Client: A tryptophan sits in a loop just past a helix in VacJ, from a Cytophagales bacterium, and I want a nanobody for the surface around it. My target sequence, possibly a single domain, is: MKITPIQDPGEEPLTVNRGIITVIPKQPFFEWFNKLAPDMPVQLEEFKENNGYLVTGNFADWEKVLKDNYRTMFENELWGMWTEPADWPVPRTFGLFKDWFDTKVSAIVYDLGSGPLQQQRG

The starting nanobody is: QVQLQESGGGLVQAGGSLRLSCAASGTDIFRYHMGWYRQAPGKEREFVAAIIRRGPTNYADSVKGRFTISRDNAKNTVYLQMNSLKPEDTAVYYCAVFRGGGRGSPPIEYWGQGTQVTVSS

Here is the predicted structure of the unmutated complex.
Amino acid sequence: MKITPIQDPGEEPLTVNRGIITVIPKQPFFEWFNKLAPDMPVQLEEFKENNGYLVTGNFADWEKVLKDNYRTMFENELWGMWTEPADWPVPRTFGLFKDWFDTKVSAIVYDLGSGPLQQQRG
Amino acid sequence: QVQLQESGGGLVQAGGSLRLSCAASGTDIFRYHMGWYRQAPGKEREFVAAIIRRGPTNYADSVKGRFTISRDNAKNTVYLQMNSLKPEDTAVYYCAVFRGGGRGSPPIEYWGQGTQVTVSS
């Protein structure tokens, strides 16, 4: 007698060997930008999209992954709005980063694209 | 070399509509903040509208509810839809690009050449 296992109806999409951190600016980030651009009276609302950062690390310990990567993420967020580092907040501590940004994290990132994943200078 | 070219200006009756376009070359505009400014004869140039990198928009109080800024990344073009136009909207309209960190005020990296909008009563 042969017993055939019941097949699942589909397969999970492929993942990448990275986690992702989505960085979401908060009020202090917008206030900093508005002070730098006083001739352009911009009332910033929530961004319509936020940057995602692919990361490696121990995803059972997201606090450590964030702490290991926050400086790069902070500087990239500032650069995207204002390219003069002398106008950036100092010191840029992990505490300040958490005051200026929320984060959403995922250890699983599905790749629904076709073809190989490629890196390029953005 | 970044170049900005406005179009779509012209003469329109009060209450009418126009859509201004700002076509960019030499860069991808989604990487920058984009703005519209205007200057009437004998007056200082004033802010009209902005679309901030990653989507937020803002408007001068005098145009809120009547004007809408938008962009089309595929055409590398920013738009200003102007509805319910009034004679006081008459001005040369300039497209502007910035990312900050420049010298001068405002921190505009590039200006377009301008397009005339004339609203008759």
């Amino acid at each position: 007698m042969k017993i055939t296992p019941i097949q699942d109806p589909g397969e999970e999409p492929l993942t990448v060997n990275r986690g992702i951190i989505t960085v979401i600016p908060k009020q202090p980030f917008f206030e900093w930008f508005n002070k730098l651009a006083p001739d352009m009276p911009v009332q910033l609302e929530e961004f319509k999209e936020n940057n995602g950062y692919l990361v490696t690390g121990n995803f059972a310990d997201w606090e450590k992954v964030l702490k290991d990567n926050y400086r790069t993420m902070f500087e990239n967020e500032l650069w995207g709005m204002w390219t003069e580092p002398a106008d950036w907040p100092v010191p840029r501590t992990f505490g300040l980063f958490k005051d200026w940004f929320d984060t959403k994290v995922s250890a699983i990132v599905y790749d629904l694209g076709s073809g190989p994943l490629q890196q390029q200078r953005g | 070399q970044v170049q900005l070219q406005e179009s779509g200006g012209g003469l329109v009756q009060a209450g009418g509509s126009l859509r201004l376009s700002c076509a960019a070359s030499g860069t991808d505009i989604f990487r920058y903040h984009m703005g519209w400014y205007r200057q009437a004869p004998g007056k200082e140039r004033e802010f009209v509208a902005a679309i901030i990198r990653r989507g937020p928009t803002n408007y001068a109080d005098s145009v809120k509810g009547r004007f809408t800024i938008s962009r089309d990344n595929a055409k590398n073009t920013v738009y200003l839809q102007m509805n319910s136009l009034k004679p006081e909207d008459t001005a040369v309209y300039y497209c502007a690009v910035f990312r900050g960190g420049g010298r001068g005020s405002p921190p505009i990296e590039y200006w377009g050449q301008g397009t005339q909008v004339t609203v008759s009563s």

Consultant: Every structure and outcome here is a computer prediction, with no lab measurement behind it. Numbering runs sequentially along each chain rather than by an antibody scheme. Each variant is built on the best design so far, the incumbent, and compared with it.

Client: What does R54F, in the binder's CDR2, do?

Consultant: The starting design cannot be placed reliably on the target, so R54 has no contacts to describe. The variant ranks about the same. Trading a positive charge for an aromatic ring leaves the placement uncertain, and the start remains the incumbent.

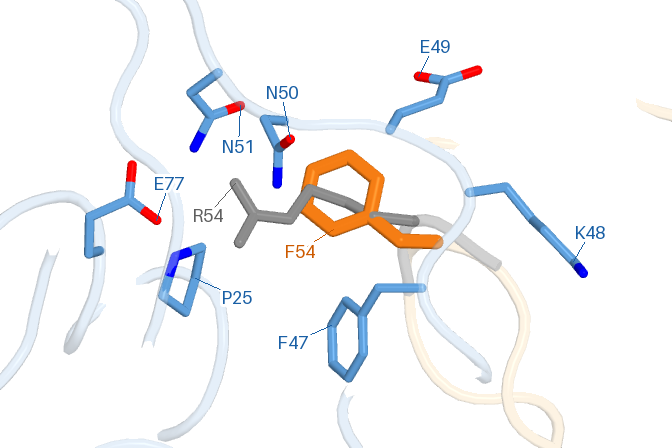
R54F near target F47, E49 and E77, with the old side chain gray, the new one orange and target residues blue. Each close-up shows one of several predicted models, with close polar atoms joined by dashes; the text goes by what most predictions agree on, which may be fewer bonds.

Client: And R54W/N58Y, both in CDR2?

Consultant: Neither original residue has a known partner. Predicted binding is weaker, so the pair is dropped. There is still no dependable structure to explain why.

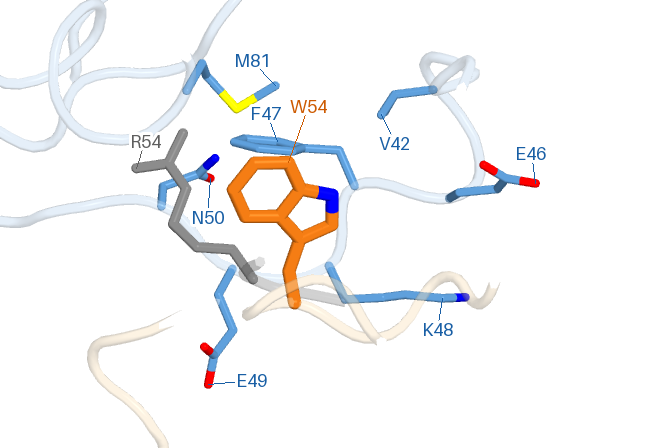
R54W with target V42, F47, E49 and M81.

Client: How about H33V/F98L, in CDR1 and CDR3?

Consultant: These replace two rings, again without known contacts, with aliphatic side chains. The variant ranks worse and is set aside. Its position stays unresolved, and neither substitution can be singled out.

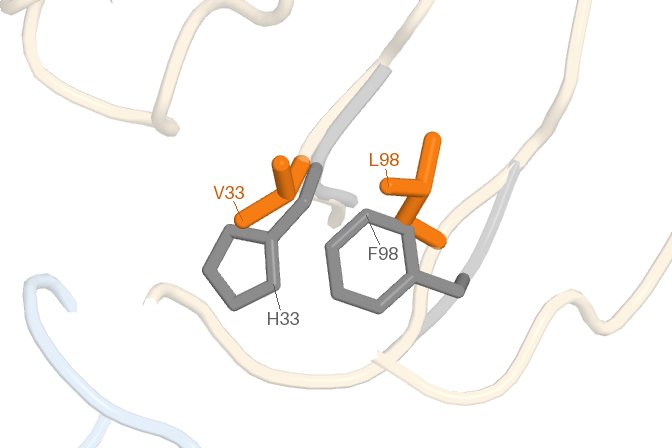
H33V/F98L, with the old binder laid onto the new pose and no target residue close enough to draw.

Client: What about N58H/G101L, in CDR2 and CDR3?

Consultant: The asparagine and glycine have no established contacts either. This variant ranks better and becomes the incumbent, now with a credible pose. Binder H58 rests against target M40 and P41. Binder L101 nestles among target F33, M40 and W82, while its backbone hydrogen-bonds to that of target M81 and T83. Leucine plausibly suits this hydrophobic cluster, though the two substitutions share the credit.

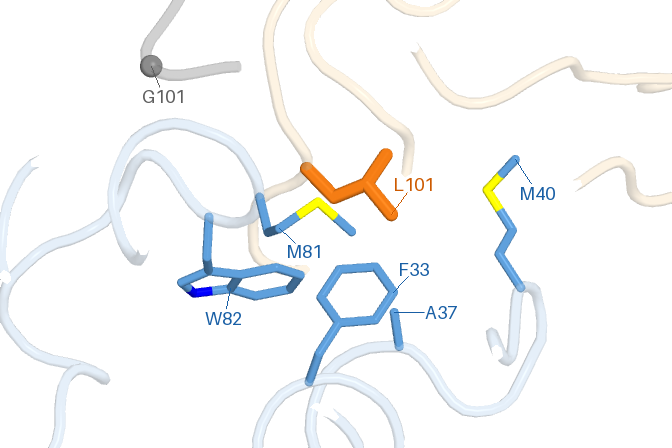
G101L among target F33, M40, M81 and W82, with the old binder laid onto the new pose.

Client: What happens with G100P, in CDR3?

Consultant: Binder G100 only grazes target M81 and T83. With proline, predicted binding is far weaker and the pose becomes uncertain, so glycine stays. Proline restricts the backbone and lacks an amide hydrogen, which may disturb the neighboring backbone pairing at binder L101.

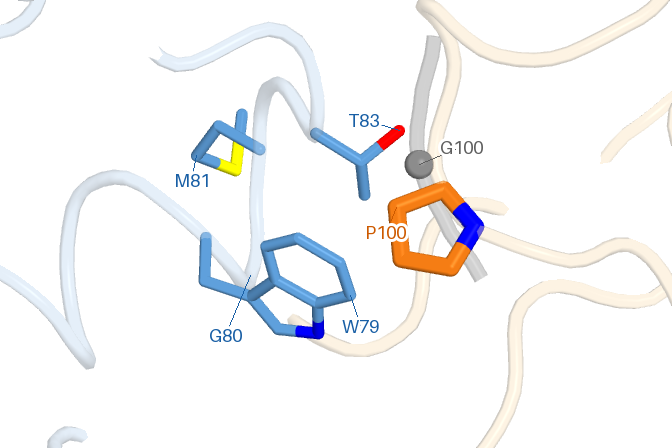
G100P beside target W79, G80, M81 and T83.

Client: And G100I/L101T?

Consultant: That changes the same glycine along with the leucine lying among target F33, M40 and W82. It ranks worse, loses the reliable placement and is not kept. Isoleucine may crowd the loop, or the smaller, polar threonine may cover the hydrophobic cluster poorly.

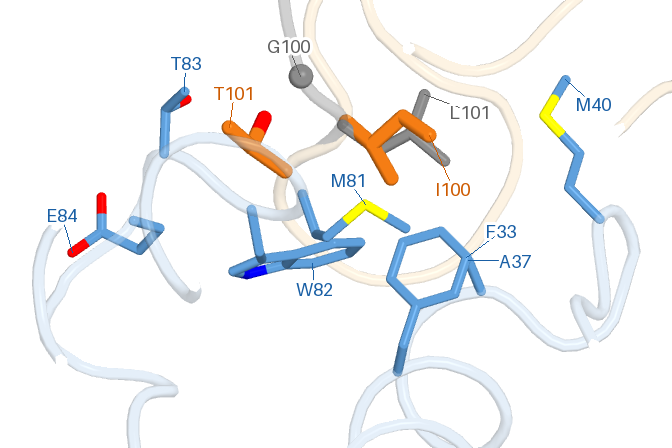
G100I/L101T with target F33, M40, M81, W82 and T83.

Client: What does G55L do in CDR2?

Consultant: Binder G55 just brushes target E46 and K48. The ranking is essentially unchanged, and the incumbent stands. The leucine meets target V42 and F47, but binder P56 loses those same partners, and binder I52 shifts from target M81 to M40. Contacts seem to be traded rather than added.

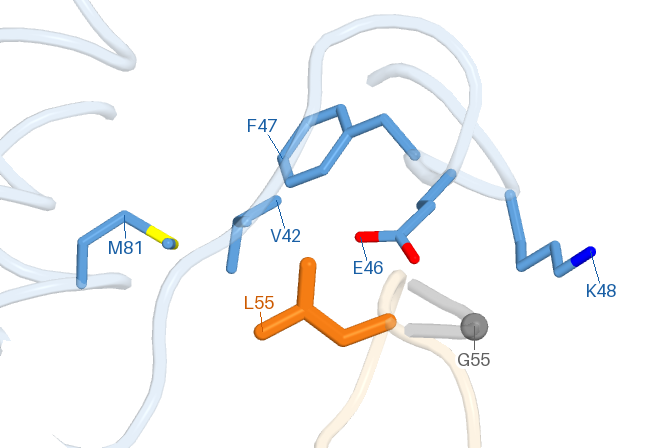
G55L near target V42, E46, F47 and K48.

Client: How does R53K/G55V fare?

Consultant: Binder R53, in CDR2, forms a salt bridge with target E49, while G55 lightly contacts target E46 and K48. Predicted binding weakens, no trustworthy pose remains, and the pair is discarded. Lysine keeps the charge but lacks arginine's broad hydrogen-bonding group, and branched valine may strain the loop. Either could be responsible.

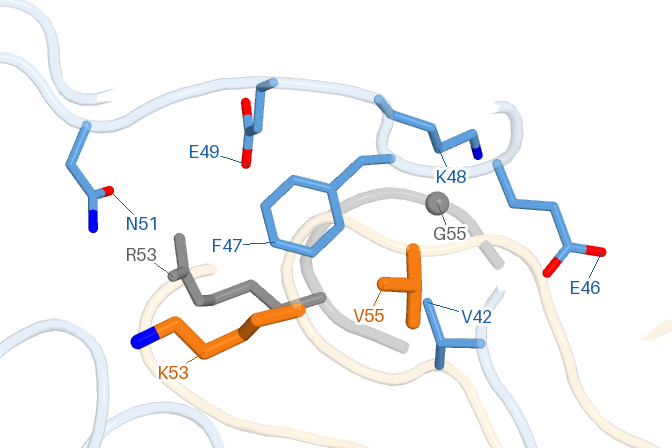
R53K/G55V with target E46, K48, E49 and N51.

Client: And R53K/R103F?

Consultant: Besides the arginine paired with target E49, this replaces binder R103 in CDR3. That residue lies against target E84, hydrogen-bonds to it through its backbone and forms salt bridges with target E84 and D87. The variant ranks worse, with its placement in doubt, so both arginines stay. Phenylalanine seems a poor match for that acidic patch, but R53K could also account for the loss.

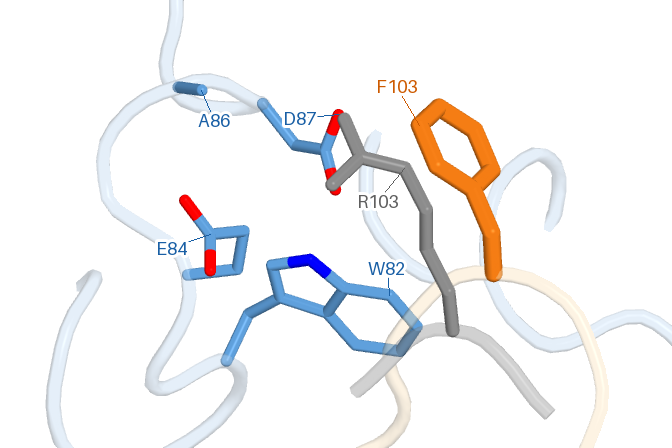
R103F beside target W82, E84 and D87.

Client: What about R54L/G100A?

Consultant: In the incumbent, binder R54 lies along target F47 and E49, pairs backbones with target K48 and forms a salt bridge with target E77. Binder G100 skims target M81 and T83. The incumbent holds, because this variant ranks worse and cannot be placed with confidence. Leucine cannot make the salt bridge, and even alanine may hinder a backbone that needs glycine's freedom.

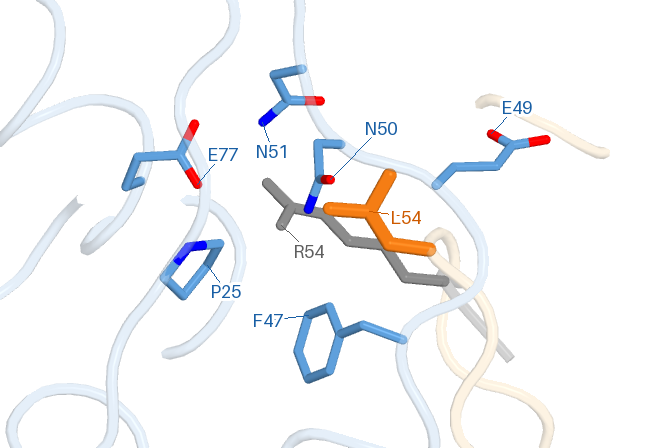
R54L with target F47, E49, N51 and E77.

Client: What does G102T do in CDR3?

Consultant: Binder G102 makes only glancing contact with target W82 and E84. Threonine gives stronger predicted binding and joins the incumbent. It settles against target E84, and the backbone of binder L101 gains a hydrogen bond to target T83. Binder R103 gives up its contacts with target E84 and leans on target W82. The threonine may steady the loop enough to outweigh that lost salt bridge.

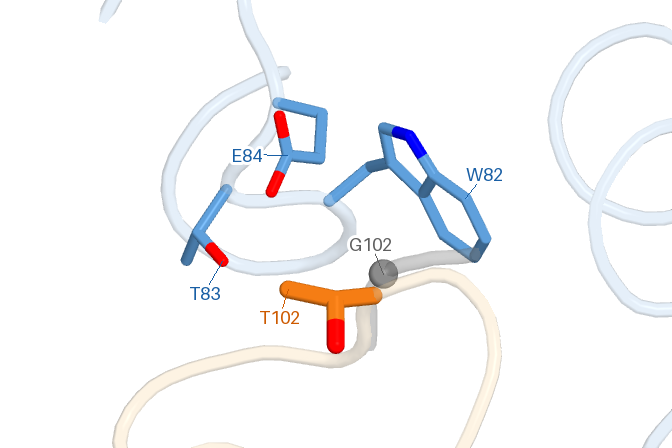
G102T beside target W82, T83 and E84.

Client: And P107N, further along CDR3?

Consultant: Binder P107 scarcely reaches target T83. The variant ranks worse, so proline stays. The asparagine does hydrogen-bond to target T83, which means the contacts do not explain the result.

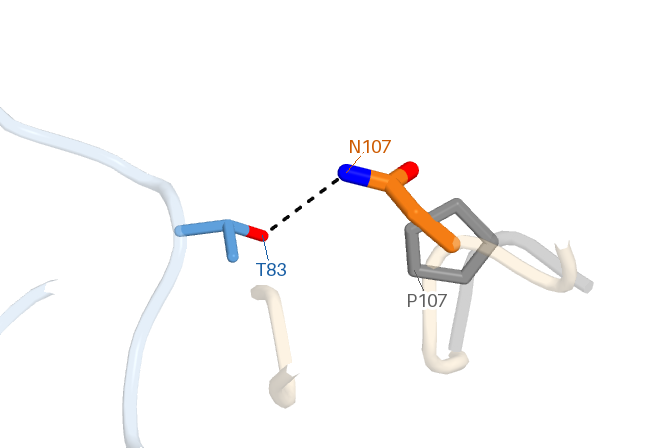
P107N next to target T83.

Client: What happens with I52W, in CDR2?

Consultant: Binder I52 rests on target M81. Predicted binding is far stronger, and this becomes the incumbent. The tryptophan keeps target M81 and also reaches target F33. Elsewhere, binder H58 gains a hydrogen bond to the backbone of target M40, binder T102 moves from target E84 to T83, and binder R54 loses a hydrogen bond to target N51. The broad ring probably covers hydrophobic surface that isoleucine leaves open.

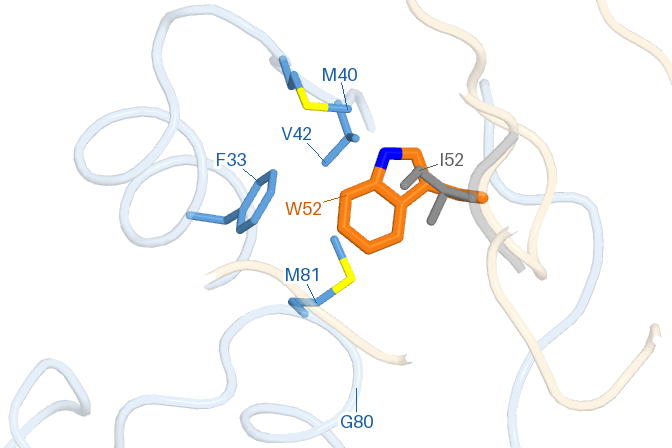
I52W among target F33, M40, V42 and M81.

Client: How about R53Q/H58Y?

Consultant: Binder R53 has its salt bridge to target E49 and a hydrogen bond to target N51. Binder H58 sits against target M40 and P41 and hydrogen-bonds to their backbone. The pair ranks worse and is left behind. Tyrosine reproduces the histidine's contacts, whereas glutamine hardly reaches target E49. That points to the arginine's lost interactions, though neither substitution appears alone.

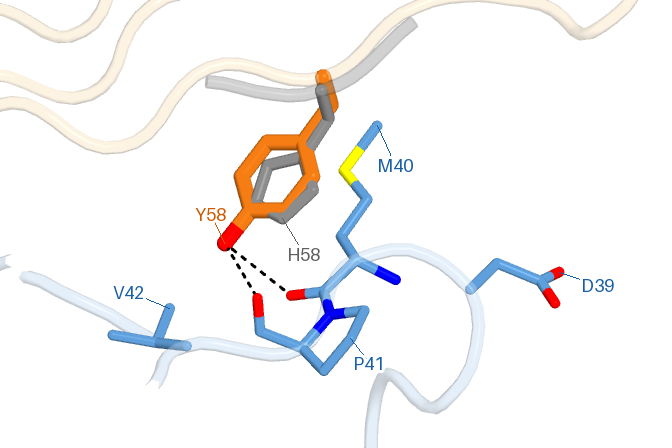
H58Y with target D39, M40, P41 and V42.

Client: And W52F/G55K?

Consultant: Binder W52 covers target F33 and M81, and G55 has only faint contact with target E46 and K48. Predicted binding is weaker, so the incumbent is retained. Phenylalanine touches target F33, M40, V42 and M81, and the lysine lies against target K48, while binder R53 loses its salt bridge to target E49. Neighboring positive charges, the missing salt bridge or the smaller ring could each contribute.

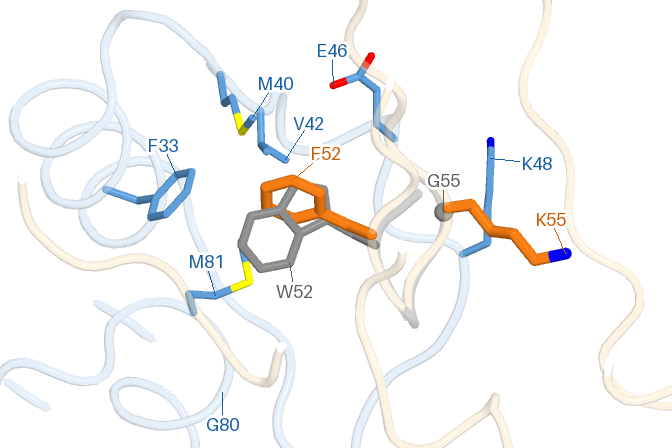
W52F/G55K with target F33, M40, V42, K48 and M81.

Client: What does Y32N/P107D do?

Consultant: Binder Y32, in CDR1, has no lasting contact with the target, and P107 is just within reach of target T83. This variant ranks better, and both substitutions are carried forward. Binder N32 also lacks a steady partner, while D107 hydrogen-bonds to target T83 and P106 now meets target M40. Binder T102 loses its packing against target T83, and binder R103 lets go of target W82 and D87.

Asparagine at 107 also bonds to that threonine yet ranks worse, so the bond alone is unlikely to be the reason. The aspartate's charge, a shift in the loop or an indirect effect of Y32N may matter.

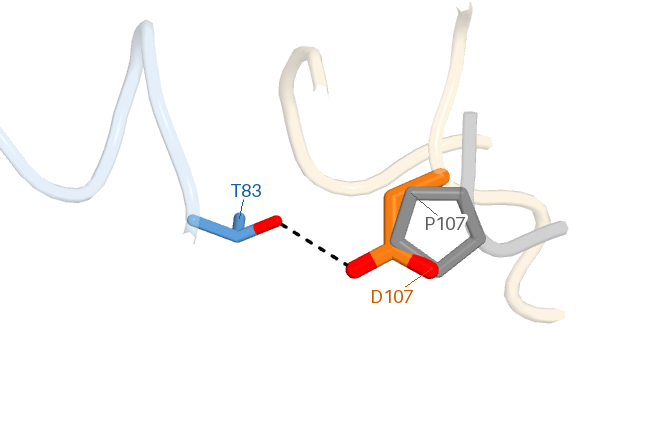
P107D next to target T83.

Client: What about H33N, in CDR1?

Consultant: Binder H33 hydrogen-bonds to the backbone of target G80. Predicted binding hardly changes, and histidine stays. The asparagine only skirts target G80, suggesting that the hydrogen bond contributes little.

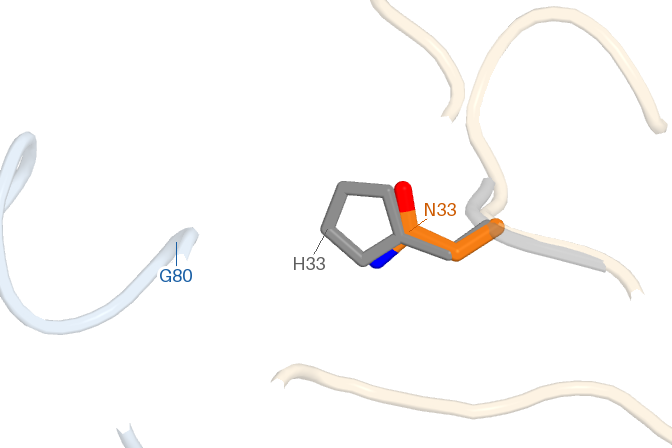
H33N near target G80.

Client: And P106L/E109D, both in CDR3?

Consultant: Binder P106 leans on target M40, while E109 has no consistent partner. The variant ranks level with the incumbent and is not adopted. Leucine keeps the contact with target M40, and the aspartate finds no steady one. Binder R103 regains packing against target E84 and a salt bridge to target D87, with no apparent net benefit.

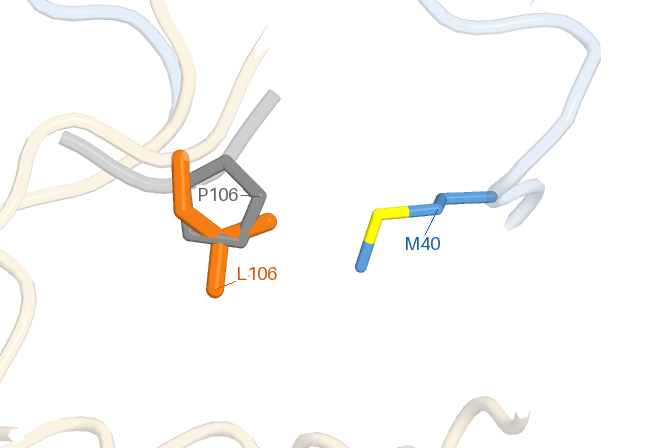
P106L against target M40.

Client: Which design comes out best overall?

Consultant: The one carrying Y32N/I52W/N58H/G101L/G102T/P107D. It ranks far better than the start and has a confidently predicted interface. Its sequence is: QVQLQESGGGLVQAGGSLRLSCAASGTDIFRNHMGWYRQAPGKEREFVAAIWRRGPTHYADSVKGRFTISRDNAKNTVYLQMNSLKPEDTAVYYCAVFRGLTRGSPDIEYWGQGTQVTVSS

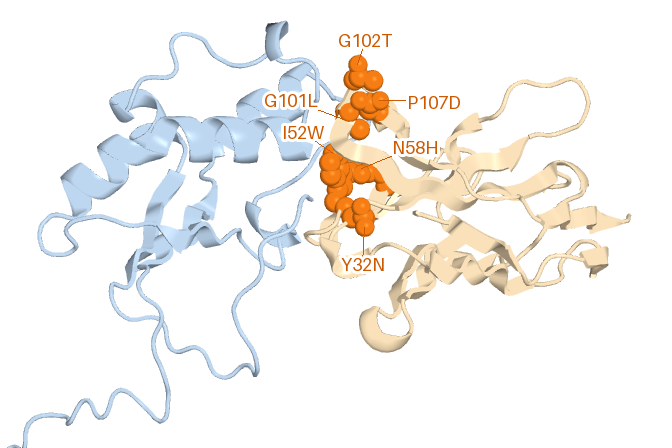
The final complex, with the target pale blue, the binder pale orange and side chains that differ from the start as orange spheres.

Client: So what does this target want from a binder?

Consultant: The predictions favor hydrophobic coverage of target F33, M40, M81 and W82. Tryptophan at binder 52 has the clearest individual support, and leucine at 101 fills in beside it while pairing backbones with target M81 and T83. Binder H58 and P106 border this patch at target M40, and P56 covers target V42 and F47.

Around that core, they favor arginines at binder 53 and 54, facing target E49 and E77, although the evidence for keeping them comes from paired substitutions. Small polar side chains suit the other edge: threonine at 102, which finally hydrogen-bonds to target E84, and aspartate at 107, bonded to target T83 and supported only together with Y32N.

The predictions argue against replacing binder G100, especially with proline, and against asparagine at 107. Lysine or glutamine at 53, threonine at 101 and lysine at 55 appear only in pairs that rank worse, so they warrant caution. Binder 33 and 106 look more tolerant, and a new contact does not by itself mean stronger predicted binding.